Shaping a minibinder for the Hahella chaperone Tir

The starting design is a 78-residue minibinder that rests its β-strands against the molecular chaperone Tir from Hahella.

Target sequence, possibly a single domain of the protein: MSTTLNRLMAEFAEKYGSSNPELTQEGCFEWHVDGRPVRFFESTGNVYMDAGLRKLPEDKQDRGDCIKIALQASLANADSYADSLYIEVADDTLCLYRCVPAASLSLHEFEGVFESFMHSLECLGELTGATTSYGSRGPQAMLPYGRL

Starting binder: MEVEIRPLYDEVPGYAHEVVVRQDGRTRRLRLHYLDEDDRNRPESDNPDDVMRATYDADNGKLVIRLPDGSVFEFALQ

This is the structural model for those sequences.
């Protein structure tokens, strides 16, 4: 059960003296940053971080504008890390995830990737109007490590 | 400006495409991923119409993104 993510979470908690996030049965960790749940898991040799940006508007024009803004901004800022933008259909939520190779991933590198990911979330959230809700991604819309 | 759209089927779960834009020594990358409740276990369909799709219209300098619900978005690349 020695995985890269388990090691990183332990090192993070030790370095910052914080409560360890709980490893779920699904092998996921959840961390709340400024009210936004961010989920971490490891699969197929990669460490993933995943978060909801906002629930999409029901109005077709507003929805289209929101998606267009997110795509345009993601492309404009995609120099360092490839973000994956997706729509979680079950709860109609615009989401972002990122992955990095797990092999030899240090805490320092992980922190840098995570900080960059949180910056992307903040920027995209502001541009898309995510002021009050990050979307309840619904029971089946949650990645396997989210709270239901 | 060079624009490449490549599939990521072997690199990430599900149907995903990477849009790569190379301009003036700068490389920009965006991954486009179709994700439904089955994506956590990879969609079983190989039908391209079931995924978010990107194409580049070089004559007009536009990136075109199509969603599975039929929505189409066009972006002028800068």

On the binder's third strand, Arg26, Arg28 and Leu30 meet the target's helical stretch from Ser74 to Ala76, while Arg31, His33 and Leu35 lie against target Ala82, Ser84, Tyr86 and Tyr97. Binder Ile65, Phe73 and Phe75 cover the helical surface from target Gly64 to Gln72, and binder Arg40 forms a salt bridge with target Glu88.

All structures and outcomes here are computed predictions, with no experimental measurements behind them. Each variant adds mutations to the current lead, the best binder design so far, which at first is the starting design.

Is the Ile65→Lys variant predicted to bind the target more tightly than the starting design?

Result: No; predicted binding is weaker. Ile65, on the binder's fifth strand, rests against target Leu71. With lysine there, the complex cannot be modelled reliably, so the new contacts are unknown. A charged side chain probably suits this hydrophobic spot poorly.

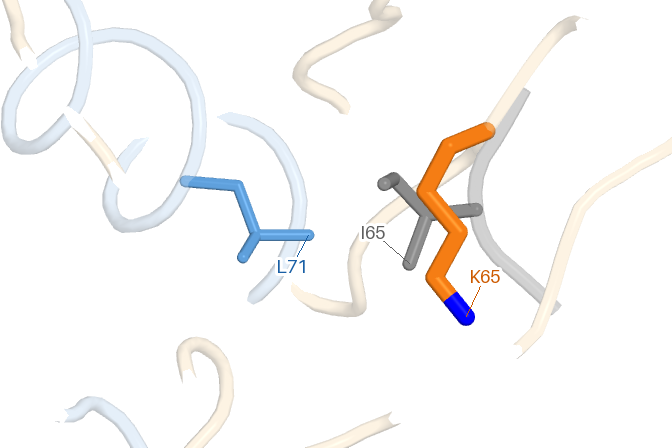
Ile65→Lys overlaid on the earlier pose near target Leu71, with the old side chain in gray, the new one in orange and the target residue in blue. Here and below, any dashes link polar atoms that lie close in one sampled model; the text goes by what most predictions agree on, which may be fewer bonds.

Is the design expected to be a worse binder after Leu63→Arg?

Result: Yes, it is expected to bind worse. Leu63, also on the fifth strand, only grazes target Leu75, yet the arginine variant has no dependable placement on the target. So slight a contact explains little, and the leucine may matter more for the binder's own packing.

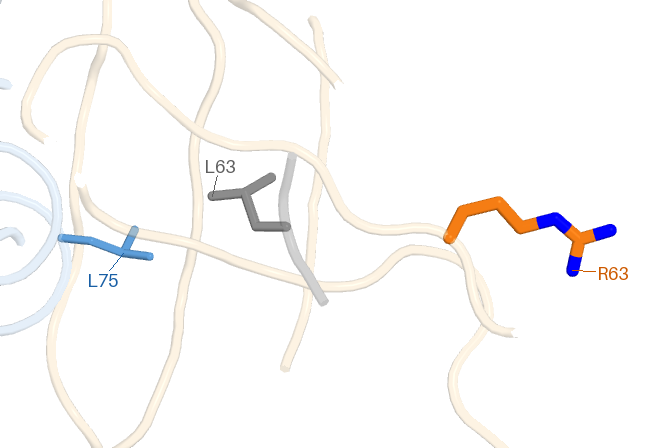
Leu63→Arg overlaid on the earlier pose, beside target Leu75.

Is the Pro13→Tyr/Asp50→Ser/Ser71→Glu variant predicted to be a stronger or weaker binder than the current lead?

Result: Much stronger in the prediction, and it becomes the current lead. On the second strand, Pro13 hardly reached target Tyr48. The tyrosine nestles among target Phe41, Tyr48, Tyr86, Tyr97 and Pro139 and hydrogen-bonds to target Asp50. Binder Glu71, on the sixth strand, forms a salt bridge with target Arg63 where serine had no lasting partner, and binder loop position 50 stays out of the interface.

The binder also shifts, bringing its Asp10 to target Tyr48 and its Val12 to target Phe41, while its Leu30 leaves target Ser74. Filling an aromatic patch with a ring that also hydrogen-bonds is a plausible source of the gain, though this variant cannot divide the credit.

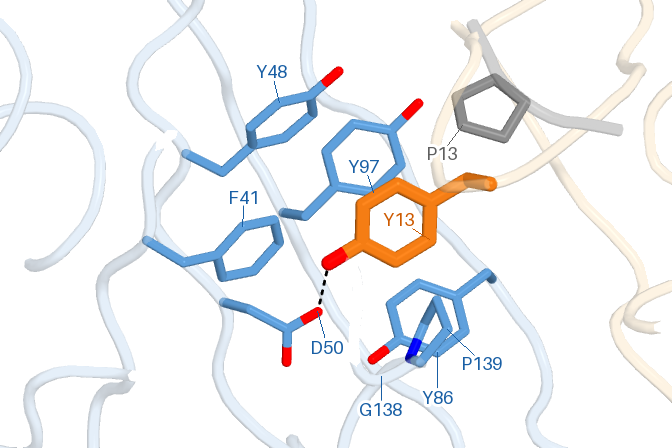
Pro13→Tyr among target Phe41, Tyr48, Asp50, Tyr86, Tyr97 and Pro139, with the old binder overlaid on the new pose.

Does Glu11→Pro/Gln23→Arg/Ala76→Asp leave the predicted affinity unchanged?

Result: No, predicted affinity increases, and these mutations are carried forward. In a binder loop, Pro11 keeps the glutamate's contact with target Thr44 but gives up its hydrogen bond. Binder strand positions 23 and 76 make no regular contact before or after. Binder Leu32 gains target Tyr86, while binder Val21 and Arg28 lose target Leu75. Proline may steady the loop, but the contacts offer no clear explanation.

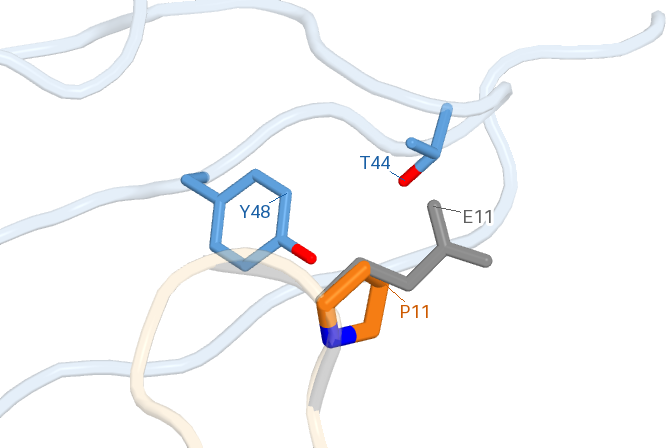
Glu11→Pro beside target Thr44 and Tyr48.

Does Phe75→Arg bring about stronger predicted binding than that of the current lead?

Result: No, predicted binding weakens sharply. Phe75, on the sixth strand, lies across target Lys68, Leu71 and Gln72. Arginine reaches only target Gln72 and Leu75, and the salt bridge from binder Asp69 to target Arg63 disappears too. The likely cost is trading hydrophobic cover on the helix for a positive charge near a target lysine.

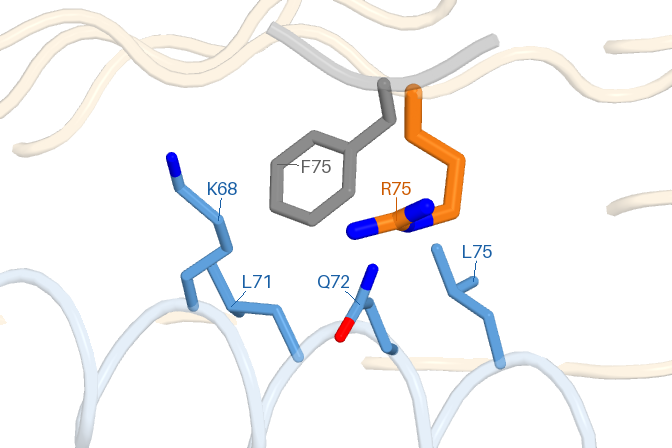
Phe75→Arg against target Lys68, Leu71, Gln72 and Leu75.

Is the Leu30→Gln variant expected to hold the target more tightly than the current lead?

Result: No; binding is expected to be weaker. Leu30, on the third strand, touches target Leu71 and Leu75. Glutamine keeps Leu75, reaches target Leu85 and hydrogen-bonds to target Ser74, but lets go of Leu71. The new hydrogen bond apparently does not repay the cost of placing a polar amide among leucines.

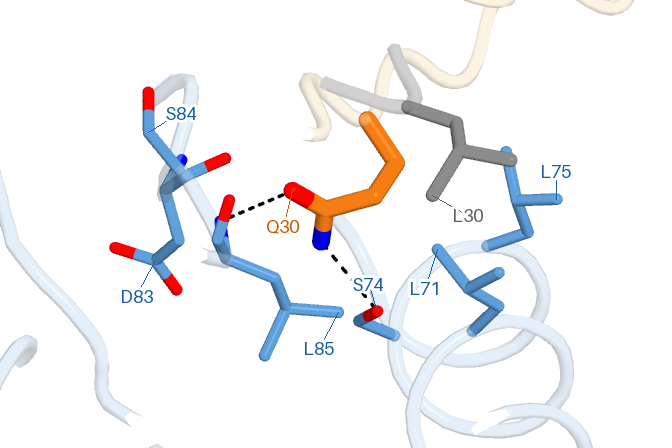
Leu30→Gln with target Leu71, Ser74, Leu75 and Leu85.

Is the binder predicted to be worse than the current lead after Val12→Ser/Glu37→Lys/Phe73→Tyr?

Result: Yes, it is predicted to bind far worse. Loop residue Ser12 keeps the valine's contacts with target Phe41 and Tyr48 and adds a hydrogen bond to the latter. Lys37, in another loop, meets target Val89, where glutamate skimmed target Glu88 and Ala90. On the sixth strand, Tyr73 retains target Gly64 and Ile67 but loses Lys68 and Leu71. The binder shifts, and its Leu32 leaves target Leu85 and Tyr86. Adding hydroxyls at hydrophobic contacts may be responsible, but no mutation is tested alone.

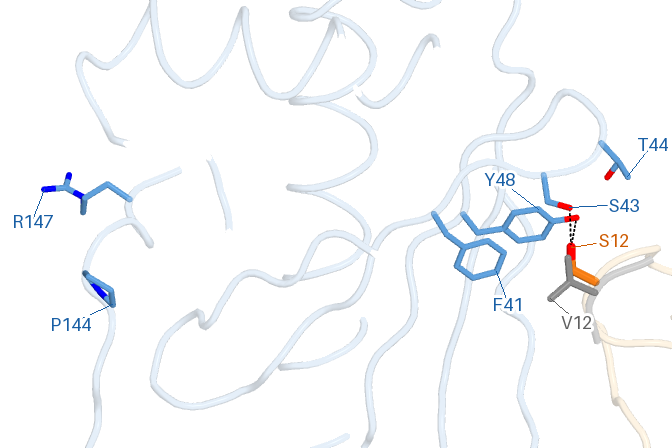
Val12→Ser near target Phe41, Ser43, Thr44 and Tyr48.

Does the Ala16→Thr variant come out as a stronger or weaker predicted binder than the current lead?

Result: Much stronger, as computed, and it becomes the current lead. Neither residue at this second-strand position makes lasting contact with the target. Elsewhere, binder Arg28 regains target Leu75, and binder Leu32 exchanges target Tyr86 for Ile87. These small changes do not explain so large a gain. Threonine favors β-strands more than alanine does, so it may stabilize the sheet that presents the interface.

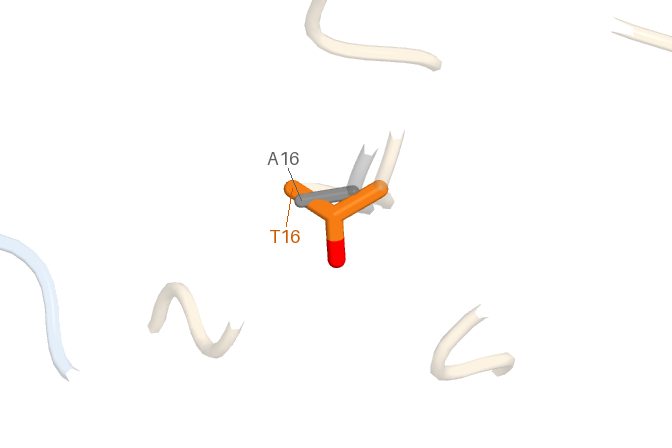
Ala16→Thr, with no target residue near enough to be drawn.

Does Tyr13→Val leave the binder's predicted affinity intact?

Result: No, predicted affinity drops steeply. Tyr13 contacts target Phe41, Tyr48, Tyr86 and Tyr97 and hydrogen-bonds to target Asp50, whereas valine reaches only Tyr86. Its neighbors rearrange, with binder Asp10 moving its hydrogen bond from target Tyr48 to Tyr97. This single mutation supports the idea that the tyrosine's reach, ring and hydroxyl anchor this part of the interface.

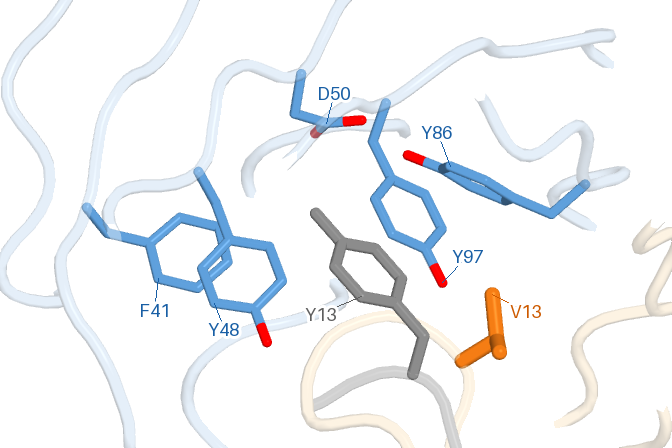
Tyr13→Val among target Phe41, Tyr48, Asp50, Tyr86 and Tyr97.

Does Asp10→Glu produce stronger modelled binding?

Result: No; modelled binding roughly matches the current lead, which keeps Asp10. Either acid on the first strand hydrogen-bonds to target Tyr48 and lies against both it and target Tyr97. The extra methylene seems to be tolerated, although binder Arg31 loses its hydrogen bond to target Ser84.

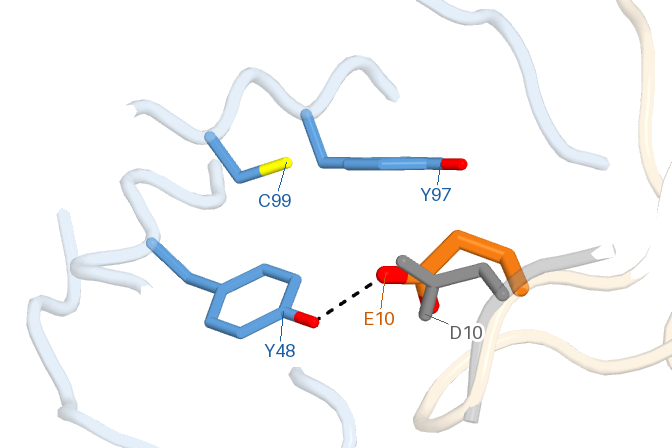
Asp10→Glu beside target Tyr48, Tyr97 and Cys99.

Is the Arg31→Val/Tyr34→Arg/Phe73→Tyr variant predicted to bind more tightly than the current lead?

Result: No; predicted binding is weaker. On the third strand, Val31 preserves the backbone pairing with target Leu85 but loses the hydrogen bond to target Ser84, and Arg34 keeps target Val89 but loses Ile87. Tyr73 hydrogen-bonds to the backbone of target Gly64 and stays on Lys68, giving up Ile67 and Leu71. Binder Glu71 also loses its salt bridge. Reduced hydrophobic contact is a reasonable suspect, though the blame cannot be assigned to one mutation.

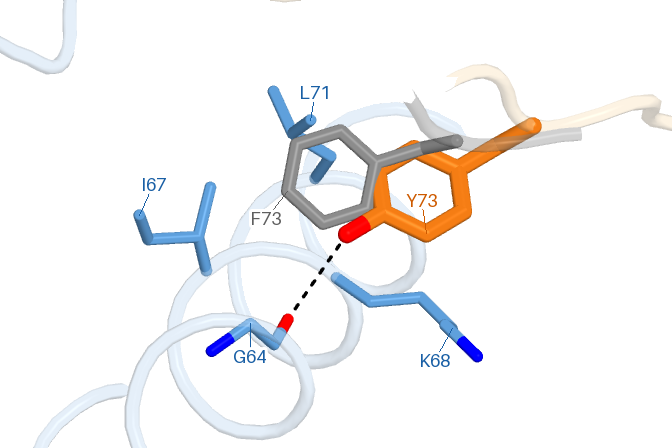
Phe73→Tyr against target Gly64, Ile67, Lys68 and Leu71.

Is the design a worse predicted binder after Pro11→Glu/Thr27→Ile/His33→Phe?

Result: No, it is predicted to bind about the same, and the current lead stays. Glu11 restores the hydrogen bond to target Thr44, and third-strand position 27 remains at the fringe, near target Ala78. Phe33 keeps the histidine's backbone pairing with target Leu85 and Ile87, and trades a hydrogen bond to target Tyr97 for added contact with target Ser84 and Tyr86. The mutations may each be neutral or may offset one another.

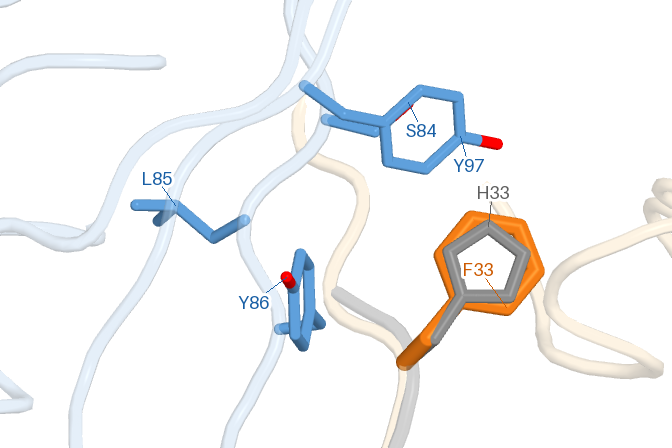
His33→Phe with target Ser84, Leu85, Tyr86 and Tyr97.

Is the Val12→Phe/Glu71→Asp/Phe75→His variant expected to be stronger or weaker than the current lead?

Result: Much weaker, by prediction. Phe12 keeps target Phe41 and Tyr48 and extends to Ser43, Leu143, Pro144 and Arg147, while binder Asp71 preserves the salt bridge to target Arg63. His75, however, loses target Lys68 and Leu71, and binder Glu74 loses its backbone hydrogen bond to that lysine. The resemblance to Phe75→Arg suggests that a polar residue at position 75 is costly, although the other mutations may contribute.

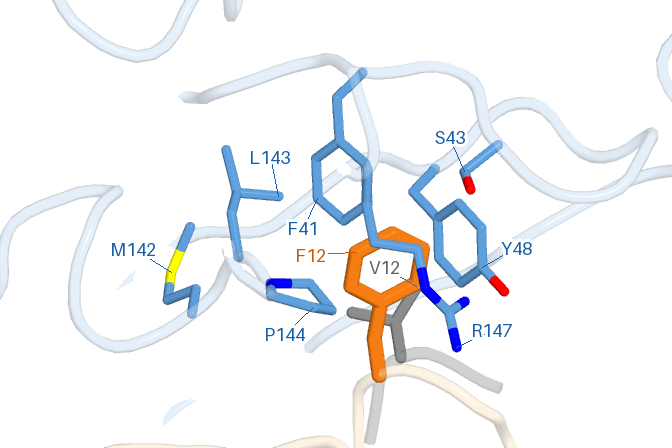
Val12→Phe among target Phe41, Ser43, Tyr48, Leu143, Pro144 and Arg147.

Does Arg31→Ser/Asp36→Asn/Leu63→Asp preserve the computed affinity?

Result: No, computed affinity falls a long way. Ser31 loses both the hydrogen bond to target Ser84 and the backbone pairing with target Leu85. Loop residue Asn36 touches target Val89 as aspartate did, and Asp63 loses the leucine's faint contact with target Leu75. Binder Leu32 and Phe73 both come away from target Leu71. A charge at binder position 63 may again disturb packing, with looser strand pairing possibly adding to the loss.

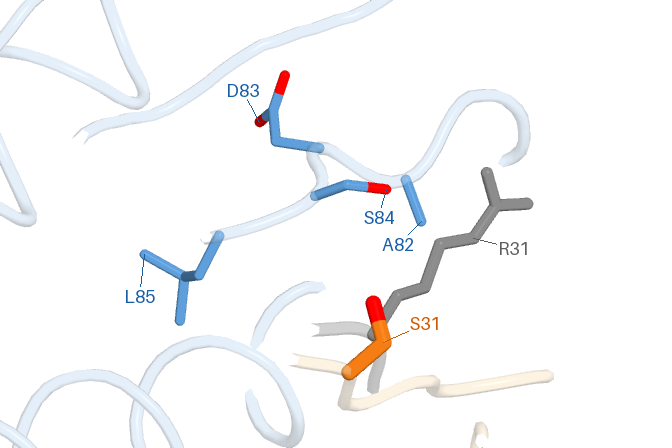
Arg31→Ser beside target Ala82, Asp83, Ser84 and Leu85.

Does Asp69→Trp lead to stronger predicted binding than the current lead shows?

Result: No, predicted binding weakens. From a binder loop, Asp69 forms a salt bridge with target Arg63, which tryptophan merely brushes. This site appears to reward a complementary charge more than a large ring.

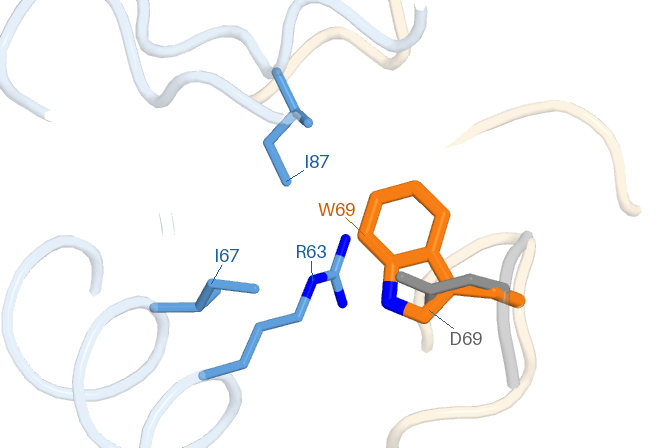
Asp69→Trp near target Arg63, Ile67 and Ile87.

Is the Leu63→Asn/Phe73→Ile/Glu74→His variant modelled as binding more tightly than the current lead?

Result: No; modelled binding is far weaker. In the current lead, Leu63 lightly touches target Leu75, Phe73 spans target Gly64, Ile67, Lys68 and Leu71, and the Glu74 backbone hydrogen-bonds to target Lys68. The variant gives no trustworthy arrangement for comparison. A polar residue at binder position 63 and the missing ring at 73 are both possible causes.

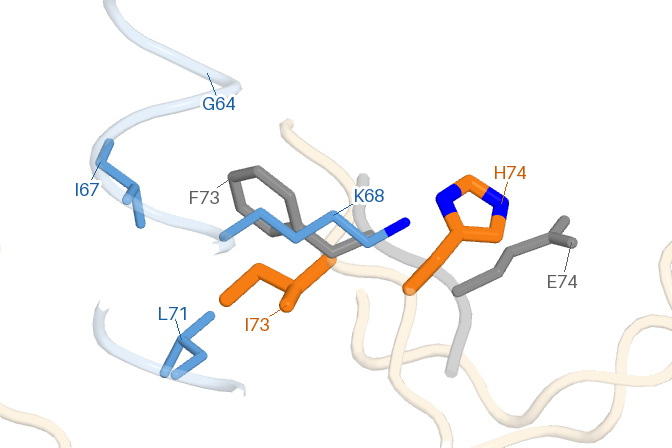
Phe73→Ile and Glu74→His overlaid on the earlier pose, with target Gly64, Ile67, Lys68 and Leu71.

Is the binder expected to be worse than the current lead after Phe75→Leu?

Result: No, it is expected to bind about the same, and Phe75 is retained. Leucine loses target Leu75 but still covers target Lys68, Leu71 and Gln72, and binder Ile65 gains contact with Leu71. Set beside arginine and histidine, this suggests that position 75 needs hydrophobic bulk more than aromaticity.

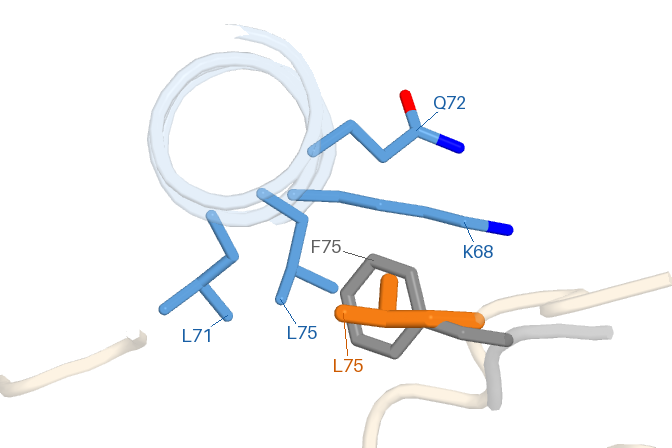
Phe75→Leu against target Lys68, Leu71, Gln72 and Leu75.

The best design overall is the one reached with Ala16→Thr, which carries Glu11→Pro/Pro13→Tyr/Ala16→Thr/Gln23→Arg/Asp50→Ser/Ser71→Glu/Ala76→Asp. It is predicted to bind far better than the start, and its interface is modelled with confidence.

Final binder: MEVEIRPLYDPVYGYTHEVVVRRDGRTRRLRLHYLDEDDRNRPESDNPDSVMRATYDADNGKLVIRLPDGEVFEFDLQ

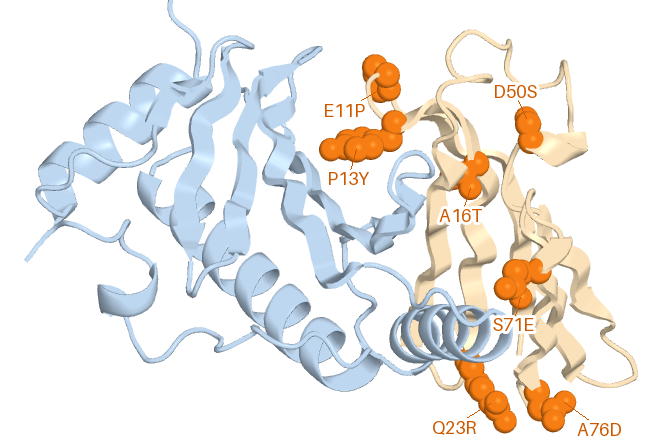
The final complex, with the target in pale blue, the binder in pale orange and the side chains that differ from the start as orange spheres.

The predictions favor a binder that engages the target's aromatic patch, strand edge and helix together. At the patch formed by target Phe41, Tyr48, Tyr86 and Tyr97, they favor tyrosine at binder position 13, reaching target Asp50, with either aspartate or glutamate at position 10. Along the strand edge, binder residues 31, 33 and 35 pair their backbones with target Leu85, Ile87 and Val89. Away from the interface, threonine is preferred to alanine at binder position 16.

Around Leu71 and Leu75 of the target helix, the predictions favor hydrophobic binder residues: leucine at 30 and 63, isoleucine at 65, and phenylalanine or leucine at 75. Phenylalanine also looks best at 73, though it is only ever replaced alongside other mutations. Acids at binder positions 69 and 71 complement target Arg63, with the clearer evidence for 69. The changes to avoid, by these predictions, are shrinking binder Tyr13, removing the charge of binder Asp69, and putting polar or charged side chains into the hydrophobic group facing the helix, even when they offer a new hydrogen bond.